# Shaping a minibinder for translation initiation factor 6

The binder in this study covers a patch of helices and loops on translation initiation factor 6 from the DPANN group of archaea. It is a mixed surface, where leucines and aromatic rings lie among polar asparagines, threonines and serines. The binder is 63 residues long and meets it with two helices, the loop between them and its N-terminal tail.

The target sequence: MHILKTNFHNNSNVGLFGFATDTYCILPKNLPSTSIKQIQEALNVPIYQTTIHNTNLIGVFCVGNEEFLFVPELIQEDELETLKKIPNVKVLILPTNLTALGNNILINKKNCLVNPNLEEKAIIKLKKYGFKVKKLEIAESSTIGSCAIITNKGCLVHRDADNTKQIEAFFKVKTDIGTVNMGTPYIKSGIIANFNGFITGKDTSGPEIQRIDETLGFL

The starting binder: MHEYKFENEREYLLMLRLNRKDMEDALAGMAADPGARRTIEDSFEAVRRRIESNYARQVAERA

Predicted complex (target, then binder):
Amino acid sequence: MHILKTNFHNNSNVGLFGFATDTYCILPKNLPSTSIKQIQEALNVPIYQTTIHNTNLIGVFCVGNEEFLFVPELIQEDELETLKKIPNVKVLILPTNLTALGNNILINKKNCLVNPNLEEKAIIKLKKYGFKVKKLEIAESSTIGSCAIITNKGCLVHRDADNTKQIEAFFKVKTDIGTVNMGTPYIKSGIIANFNGFITGKDTSGPEIQRIDETLGFL
Amino acid sequence: MHEYKFENEREYLLMLRLNRKDMEDALAGMAADPGARRTIEDSFEAVRRRIESNYARQVAERA
């Protein structure tokens, strides 16, 4: 089954706690083995468990793709060691005061949308590794990563976005608006996704799940 | 579990300030969602408590 409707420790904001690509998934240490098995069935990738900055907020702090994983400067040495075990991905510290990288950066392949306030030093590093970088807001929010989830098949964005055509043209994937967890427009908080499937919180309604499923190309 | 180490009180106070700043940055994208707000606040409070307890232990060890 490519859809998993679940909570992490009774919390429906599952997207704050995890990050996935088409080749790996990062989750907190303290999830039950039954939850790990269900997530493996939905996402069909190896799972690596760690904290980031001593938190379980993996989705808040991490952003990347199948080749590169960007982590904040305050990452702890043991956390970095765990992430370096992920094969075929380069783990890079991004030098920025916007340490919640997942909230501030949206990546698919070699394309990045970033918070307009992201420092030039961070933009230069992204470009050094081959990323096309564009500053953009979604729904008048500078925290563009919070507003969206993206896979190689589609991008679901904040319900109040007025620039879905621009985002679609930039990433070259179907882009549409939606909500998670019974009306929350901060899409990233409610979804962990890749091209195999997605995880969403138990508060996410049937109509919301259908929108996620259609937009991310599973239907 | 990572242990925070501090050479002096100034480093300790700086770490507390950075933790609060990181929390405020994380909240900026999600402040209107009460569940996400609570989740982020609780996570950073746990880090703050760890910073405080590590510093208190280190001060006691120097006495």
């Amino acid at each position: 089954m490519h859809i998993l409707k679940t909570n992490f420790h009774n919390n429906s904001n599952v997207g704050l706690f995890g990050f996935a690509t088409d080749t790996y998934c990062i989750l907190p240490k303290n999830l039950p083995s039954t939850s790990i098995k269900q997530i493996q069935e939905a996402l069909n990738v190896p799972i690596y468990q760690t904290t980031i900055h001593n938190t379980n907020l993996i989705g808040v702090f991490c952003v990347g793709n199948e080749e590169f994983l960007f982590v904040p400067e305050l990452i702890q040495e043991d956390e970095l060691e765990t992430l370096k075990k992920i094969p075929n991905v380069k783990v890079l510290i991004l030098p920025t005061n916007l340490t919640a990288l997942g909230n501030n950066i949206l990546i698919n392949k070699k394309n990045c949308l970033v918070n307009p306030n992201l420092e030039e030093k961070a933009i230069i590093k992204l470009k050094k590794y081959g990323f096309k970088v564009k500053k953009l807001e979604i729904a008048e929010s500078s925290t563009i990563g919070s507003c969206a989830i993206i896979t190689n098949k589609g991008c679901l964005v904040h319900r109040d976005a007025d620039n879905t055509k621009q985002i679609e043209a930039f990433f070259k994937v179907k882009t549409d608006i939606g909500t998670v967890n019974m009306g929350t427009p901060y899409i990233k908080s409610g979804i962990i996704a890749n091209f195999n499937g997605f995880i969403t919180g138990k508060d996410t309604s049937g109509p919301e799940i259908q929108r996620i499923d259609e937009t991310l190309g599973f239907l | 579990m990572h242990e925070y180490k501090f050479e002096n009180e100034r480093e300790y106070l700086l770490m507390l300030r950075l933790n609060r700043k990181d929390m405020e940055d994380a909240l900026a994208g999600m402040a209107a969602d009460p569940g996400a707000r609570r989740t982020i606040e609780d996570s950073f409070e746990a880090v703050r408590r760890r910073i405080e307890s590590n510093y208190a232990r280190q001060v006691a060890e120097r006495a």

Structures and outcomes here are computed rather than measured, so even the most plausible effect is only a prediction. Each mutant is compared with the reference, meaning the best design so far, which at first is the starting binder.

## 1. Y4L

Y4, in the binder's tail, rests against the target's N54 and hydrogen-bonds to it. Assume Y4L is introduced: is binding predicted to drop?

Yes, and steeply. The mutant has no reliable bound position, so its contacts are unknown. Leucine has neither a hydroxyl nor a flat ring, and losing them may loosen the tail.

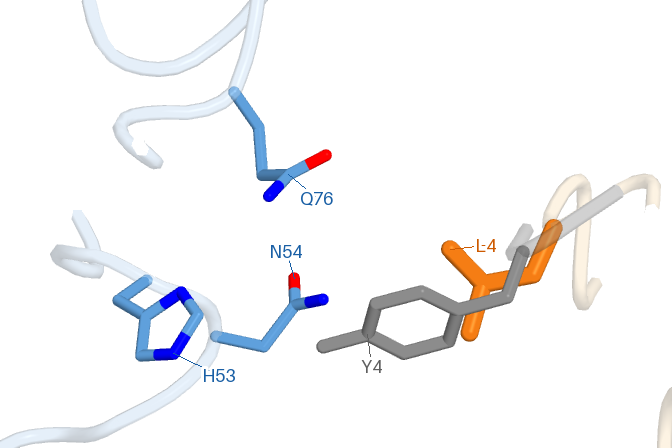
Y4L laid onto the reference's pose near target H53, N54 and Q76, with the old side chain gray, the new one orange and target residues blue. These views use one predicted model apiece and draw its polar contacts as dashes; the text counts only contacts that most of the models share.

## 2. A36L

A36, in the binder's second helix, only grazes the target's N13 and L16. Does A36L leave the target more firmly bound in the prediction?

No, far less firmly, and no convincing complex emerges. The starting interface may be unable to adjust to a larger side chain here.

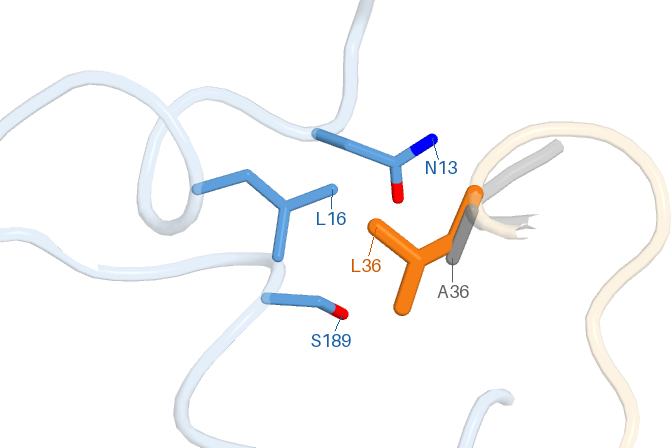
A36L laid onto the reference's pose, with target N13, L16 and S189.

## 3. H2Y

Back in the binder's tail, H2 lies against the target's Q76 and forms a hydrogen bond with it. How does H2Y look for binding?

Poor: predicted binding deteriorates, and the binder's placement becomes uncertain. Tyrosine holds its polar group farther out than histidine does, which could spoil the bond to Q76.

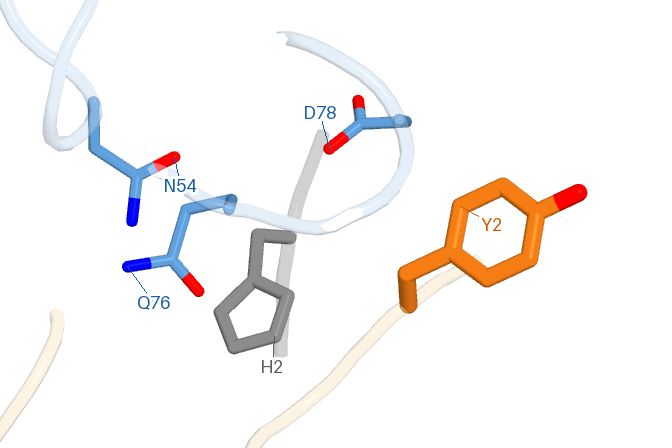
H2Y laid onto the reference's pose, with target N54, Q76 and D78.

## 4. A36I

This mutation puts a beta-branched side chain at binder A36, where alanine brushes the target's N13 and L16. Is A36I predicted to gain affinity?

No, computed affinity falls sharply, with no dependable pose to inspect. As with leucine, the extra bulk may be more than this version of the interface can accommodate.

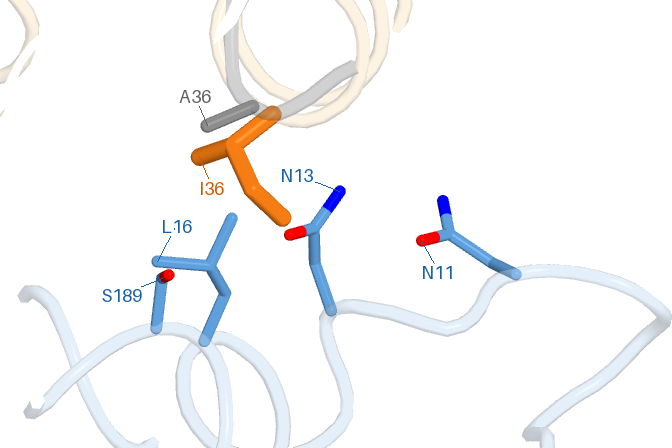
A36I laid onto the reference's pose, with target N11, N13, L16 and S189.

## 5. A32L

A32, in the loop between the binder's helices, makes glancing contact with the target's Y186. Compare A32L with the reference: which is predicted to bind more tightly?

The reference is. Leucine can pack well on an aromatic ring, but this mutant cannot be placed with confidence, so the cause remains unclear.

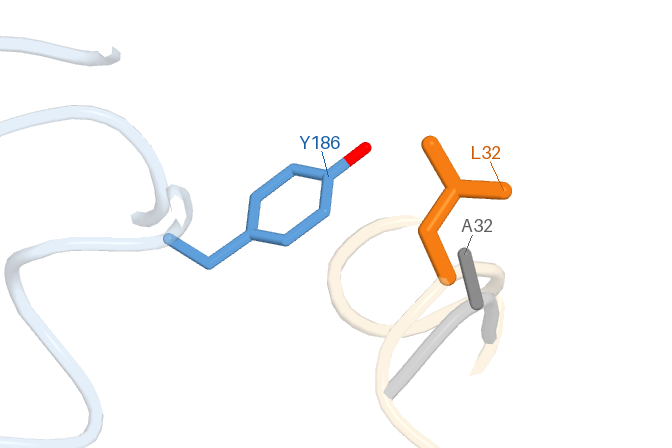
A32L beside target Y186.

## 6. A28Q

In the same binder loop, A28 just reaches the target's T143. Suppose A28Q is made: is binding expected to drop?

Yes, it is predicted to drop, and the bound arrangement is poorly defined. A long polar side chain may be awkward in this turn, though there are no contacts to confirm that.

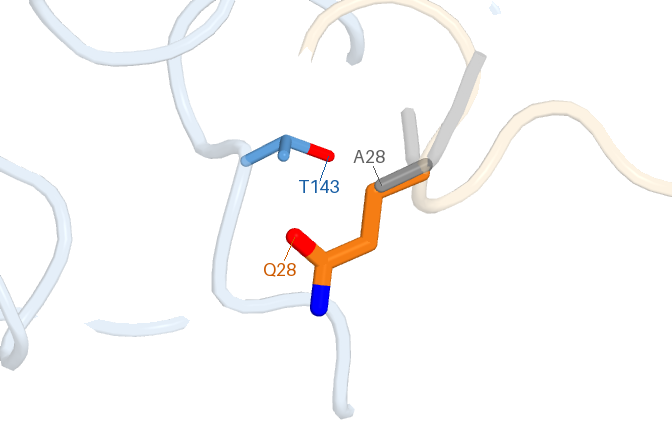
A28Q laid onto the reference's pose, with target T143.

## 7. D22V

D22, in the binder's first helix, touches the target's T99 and hydrogen-bonds to it. Would D22V hold the target more firmly than the reference does?

Yes, far more firmly in the prediction, and this mutant becomes the reference. V22 nestles against the target's F61 and L74. Elsewhere, binder F44 gains contact with target H53, while binder M30 loses target L16.

The likely explanation is that position 22 borders a hydrophobic patch. Burying a carboxylate there means stripping away its water, a cost one hydrogen bond may not repay, whereas valine covers the patch without that penalty.

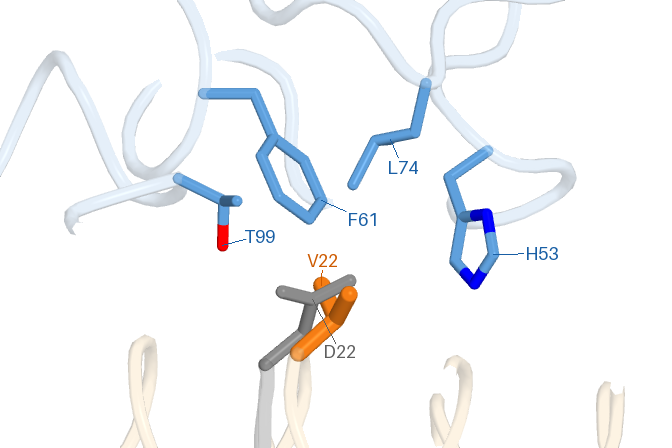
D22V among target H53, F61, L74 and T99.

## 8. I40W

I40, in the binder's second helix, sits against the target's L57. What is the outlook for binding with I40W?

Very poor, with a large predicted loss. W40 finds no lasting contact with the target, and binder F44 loses target H53, although binder M30 regains target L16. The indole is probably too large for the space isoleucine fills.

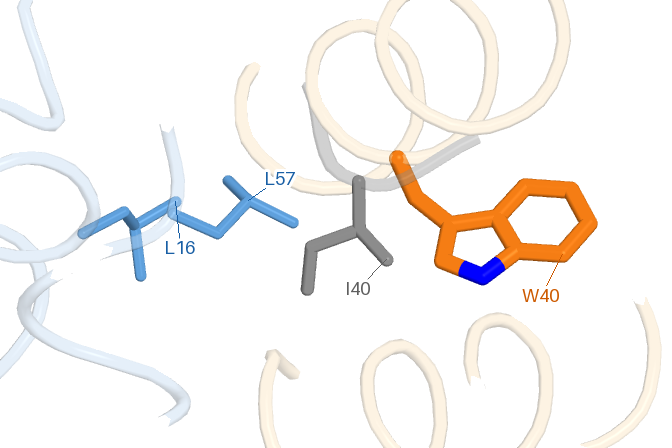
I40W with target L16 and L57.

## 9. F44Y

One turn along, binder F44 is surrounded by the target's H53, T55, L57 and F61. Does F44Y raise the modelled affinity?

No, it greatly reduces it, and Y44 keeps no consistent hold on the target. The only addition is a hydroxyl, which suggests a snug site that lacks either room or a hydrogen-bond partner for it.

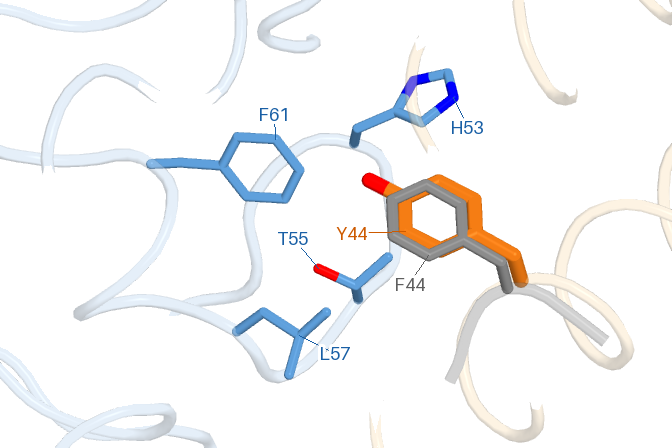
F44Y with target H53, T55, L57 and F61.

## 10. R50L

R50, farther along the binder's second helix, has no stable contact with the target. Between R50L and the reference, which is expected to bind more tightly?

The R50L mutant, so the reference now carries D22V/R50L. L50 leans on the target's N54, binder Y4 gains packing on that same residue, and binder M30 recovers target L16. The benefit could come from this packing or from removing a long, charged side chain with no steady partner on the target.

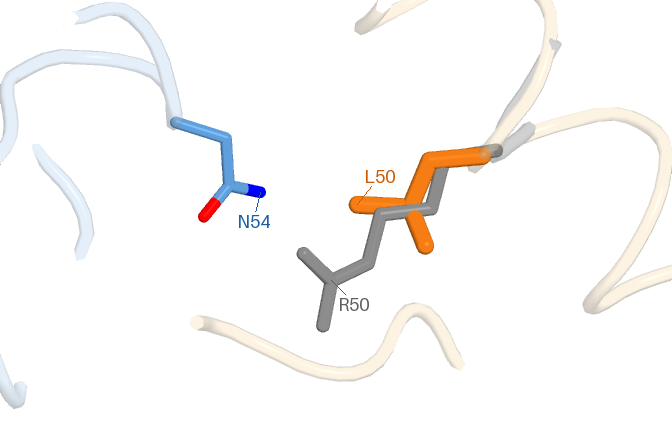
R50L beside target N54.

## 11. A36I

In the D22V/R50L reference, binder A36 still only skims the target's N13 and L16. Assume A36I is introduced now: is binding predicted to drop?

No, it is predicted to rise, and A36I joins the reference. I36 fits against the target's Y186 and S189, while binder M30 gives up S189. Binder K21 gains a hydrogen bond to the backbone of target N97, binder D33 gains one to target T184, and binder F44 picks up target T55.

The same mutation fares far worse in mutant 4, so context matters. D22V and R50L may seat the binder well enough for the added bulk to be useful, but no mutant shows which of them permits it.

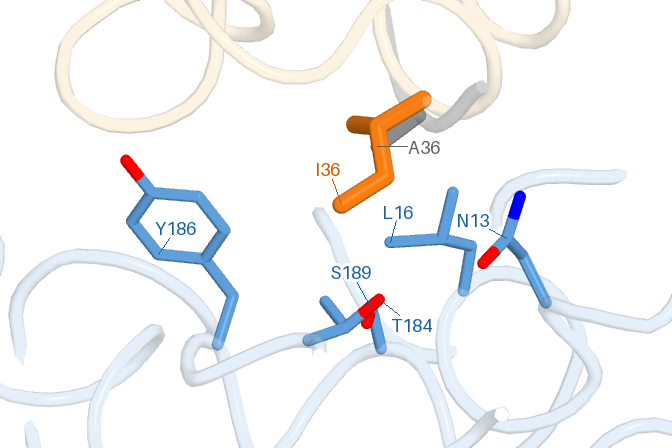
A36I with target N13, L16, T184, Y186 and S189.

## 12. K21R

K21, in the binder's first helix, donates a hydrogen bond to the backbone of target N97. Does K21R leave the target more firmly bound?

No, about as firmly in the prediction, so the reference stays. R21 hardly reaches N97, and binder F44 loses target T55. Meanwhile, binder D25 trades its hydrogen bond to target T99 for bonds to the backbone of T99 and A100, and touches target L98. These gains and losses may cancel.

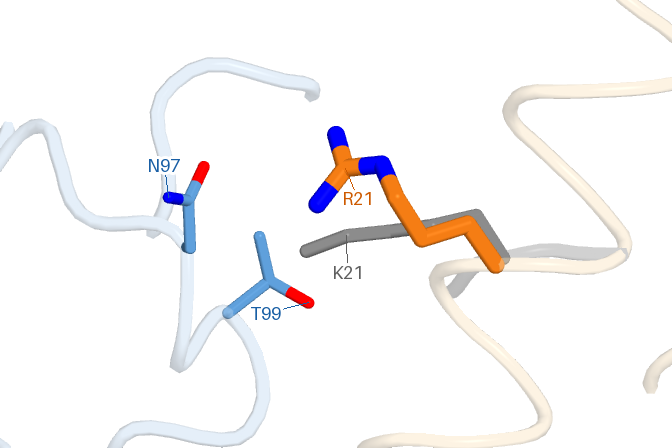
K21R with target N97 and T99.

## 13. V22I

Binder V22 covers the target's F61 and L74. How does the slightly larger side chain of V22I look for binding?

Unremarkable: predicted binding is essentially unchanged, and valine stays. I22 keeps both partners and adds target H53, while binder D33 loses its bond to target T184. Either branched hydrophobic residue seems to satisfy this patch.

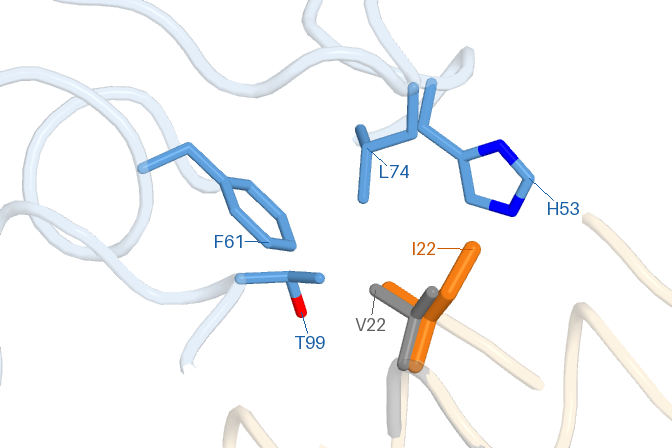
V22I among target H53, F61, L74 and T99.

## 14. S43M

S43, in the binder's second helix, touches the target's L57. Is S43M a gain-of-affinity mutation?

No, computed affinity stays about level, and serine is kept. M43 stretches across target T55, N56 and L57, but the bond from binder D33 to target T184 disappears. That loss, or the cost of ordering a flexible methionine, may offset the wider contact.

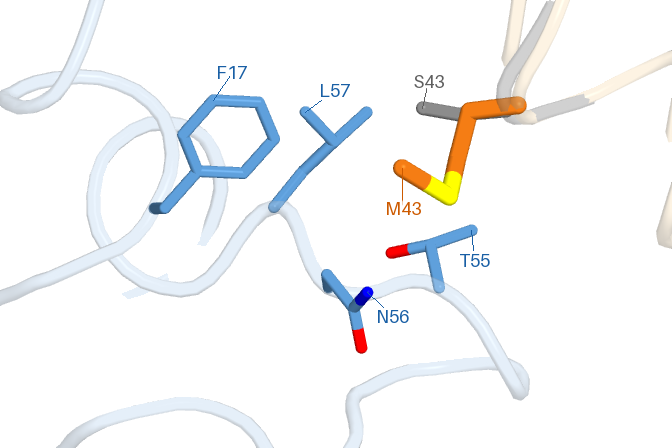
S43M with target F17, T55, N56 and L57.

## 15. L50T

Binder L50 rests on the target's N54. Set L50T beside the reference: which is predicted to bind more tightly?

Neither; they look equivalent, and leucine stays. T50 makes only faint contact with N54, which suggests that R50L helps more by removing arginine than through leucine's own packing.

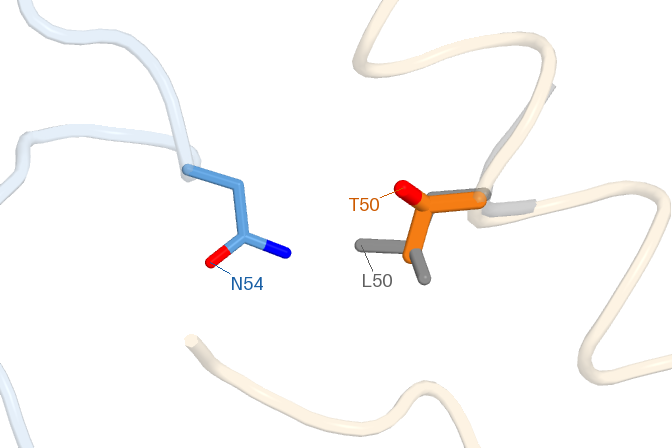
L50T beside target N54.

## What this target wants from a binder

The best design overall is D22V/A36I/R50L. It is predicted to bind far better than the start, with a confidently modelled interface.

Its sequence: MHEYKFENEREYLLMLRLNRKVMEDALAGMAADPGIRRTIEDSFEAVRRLIESNYARQVAERA

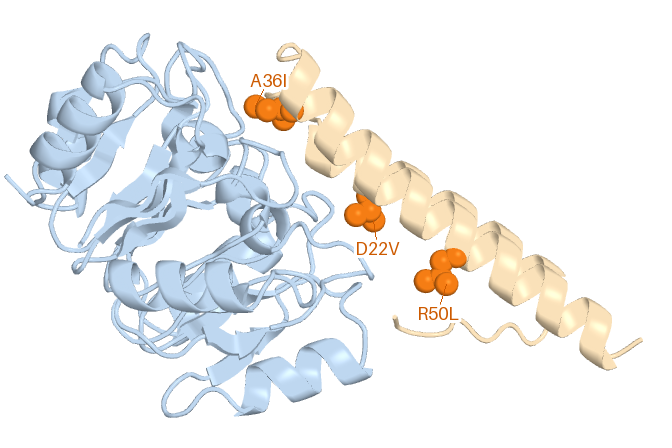
The whole final complex, with the target pale blue, the binder pale orange and the side chains of D22V/A36I/R50L as orange spheres.

The predictions favor a closely fitted hydrophobic center. That means valine or isoleucine at binder position 22 over target F61 and L74, isoleucine at 40 against target L57, and phenylalanine at 44 among target H53, T55, L57 and F61. Isoleucine at 36 extends the packing to target Y186 and S189, but is favored only in the design already carrying D22V/R50L.

At the rim, the predictions favor keeping binder H2 and Y4, whose rings pack and hydrogen-bond at target Q76 and N54. Other binder positions are more forgiving: 21 accepts lysine or arginine, 43 serine or methionine, and 50 leucine or threonine.

They disfavor aspartate at 22, arginine at 50, tryptophan at 40 and tyrosine at 44. In the starting binder, at least, they also disfavor the larger replacements tried for the alanines at 28, 32 and 36.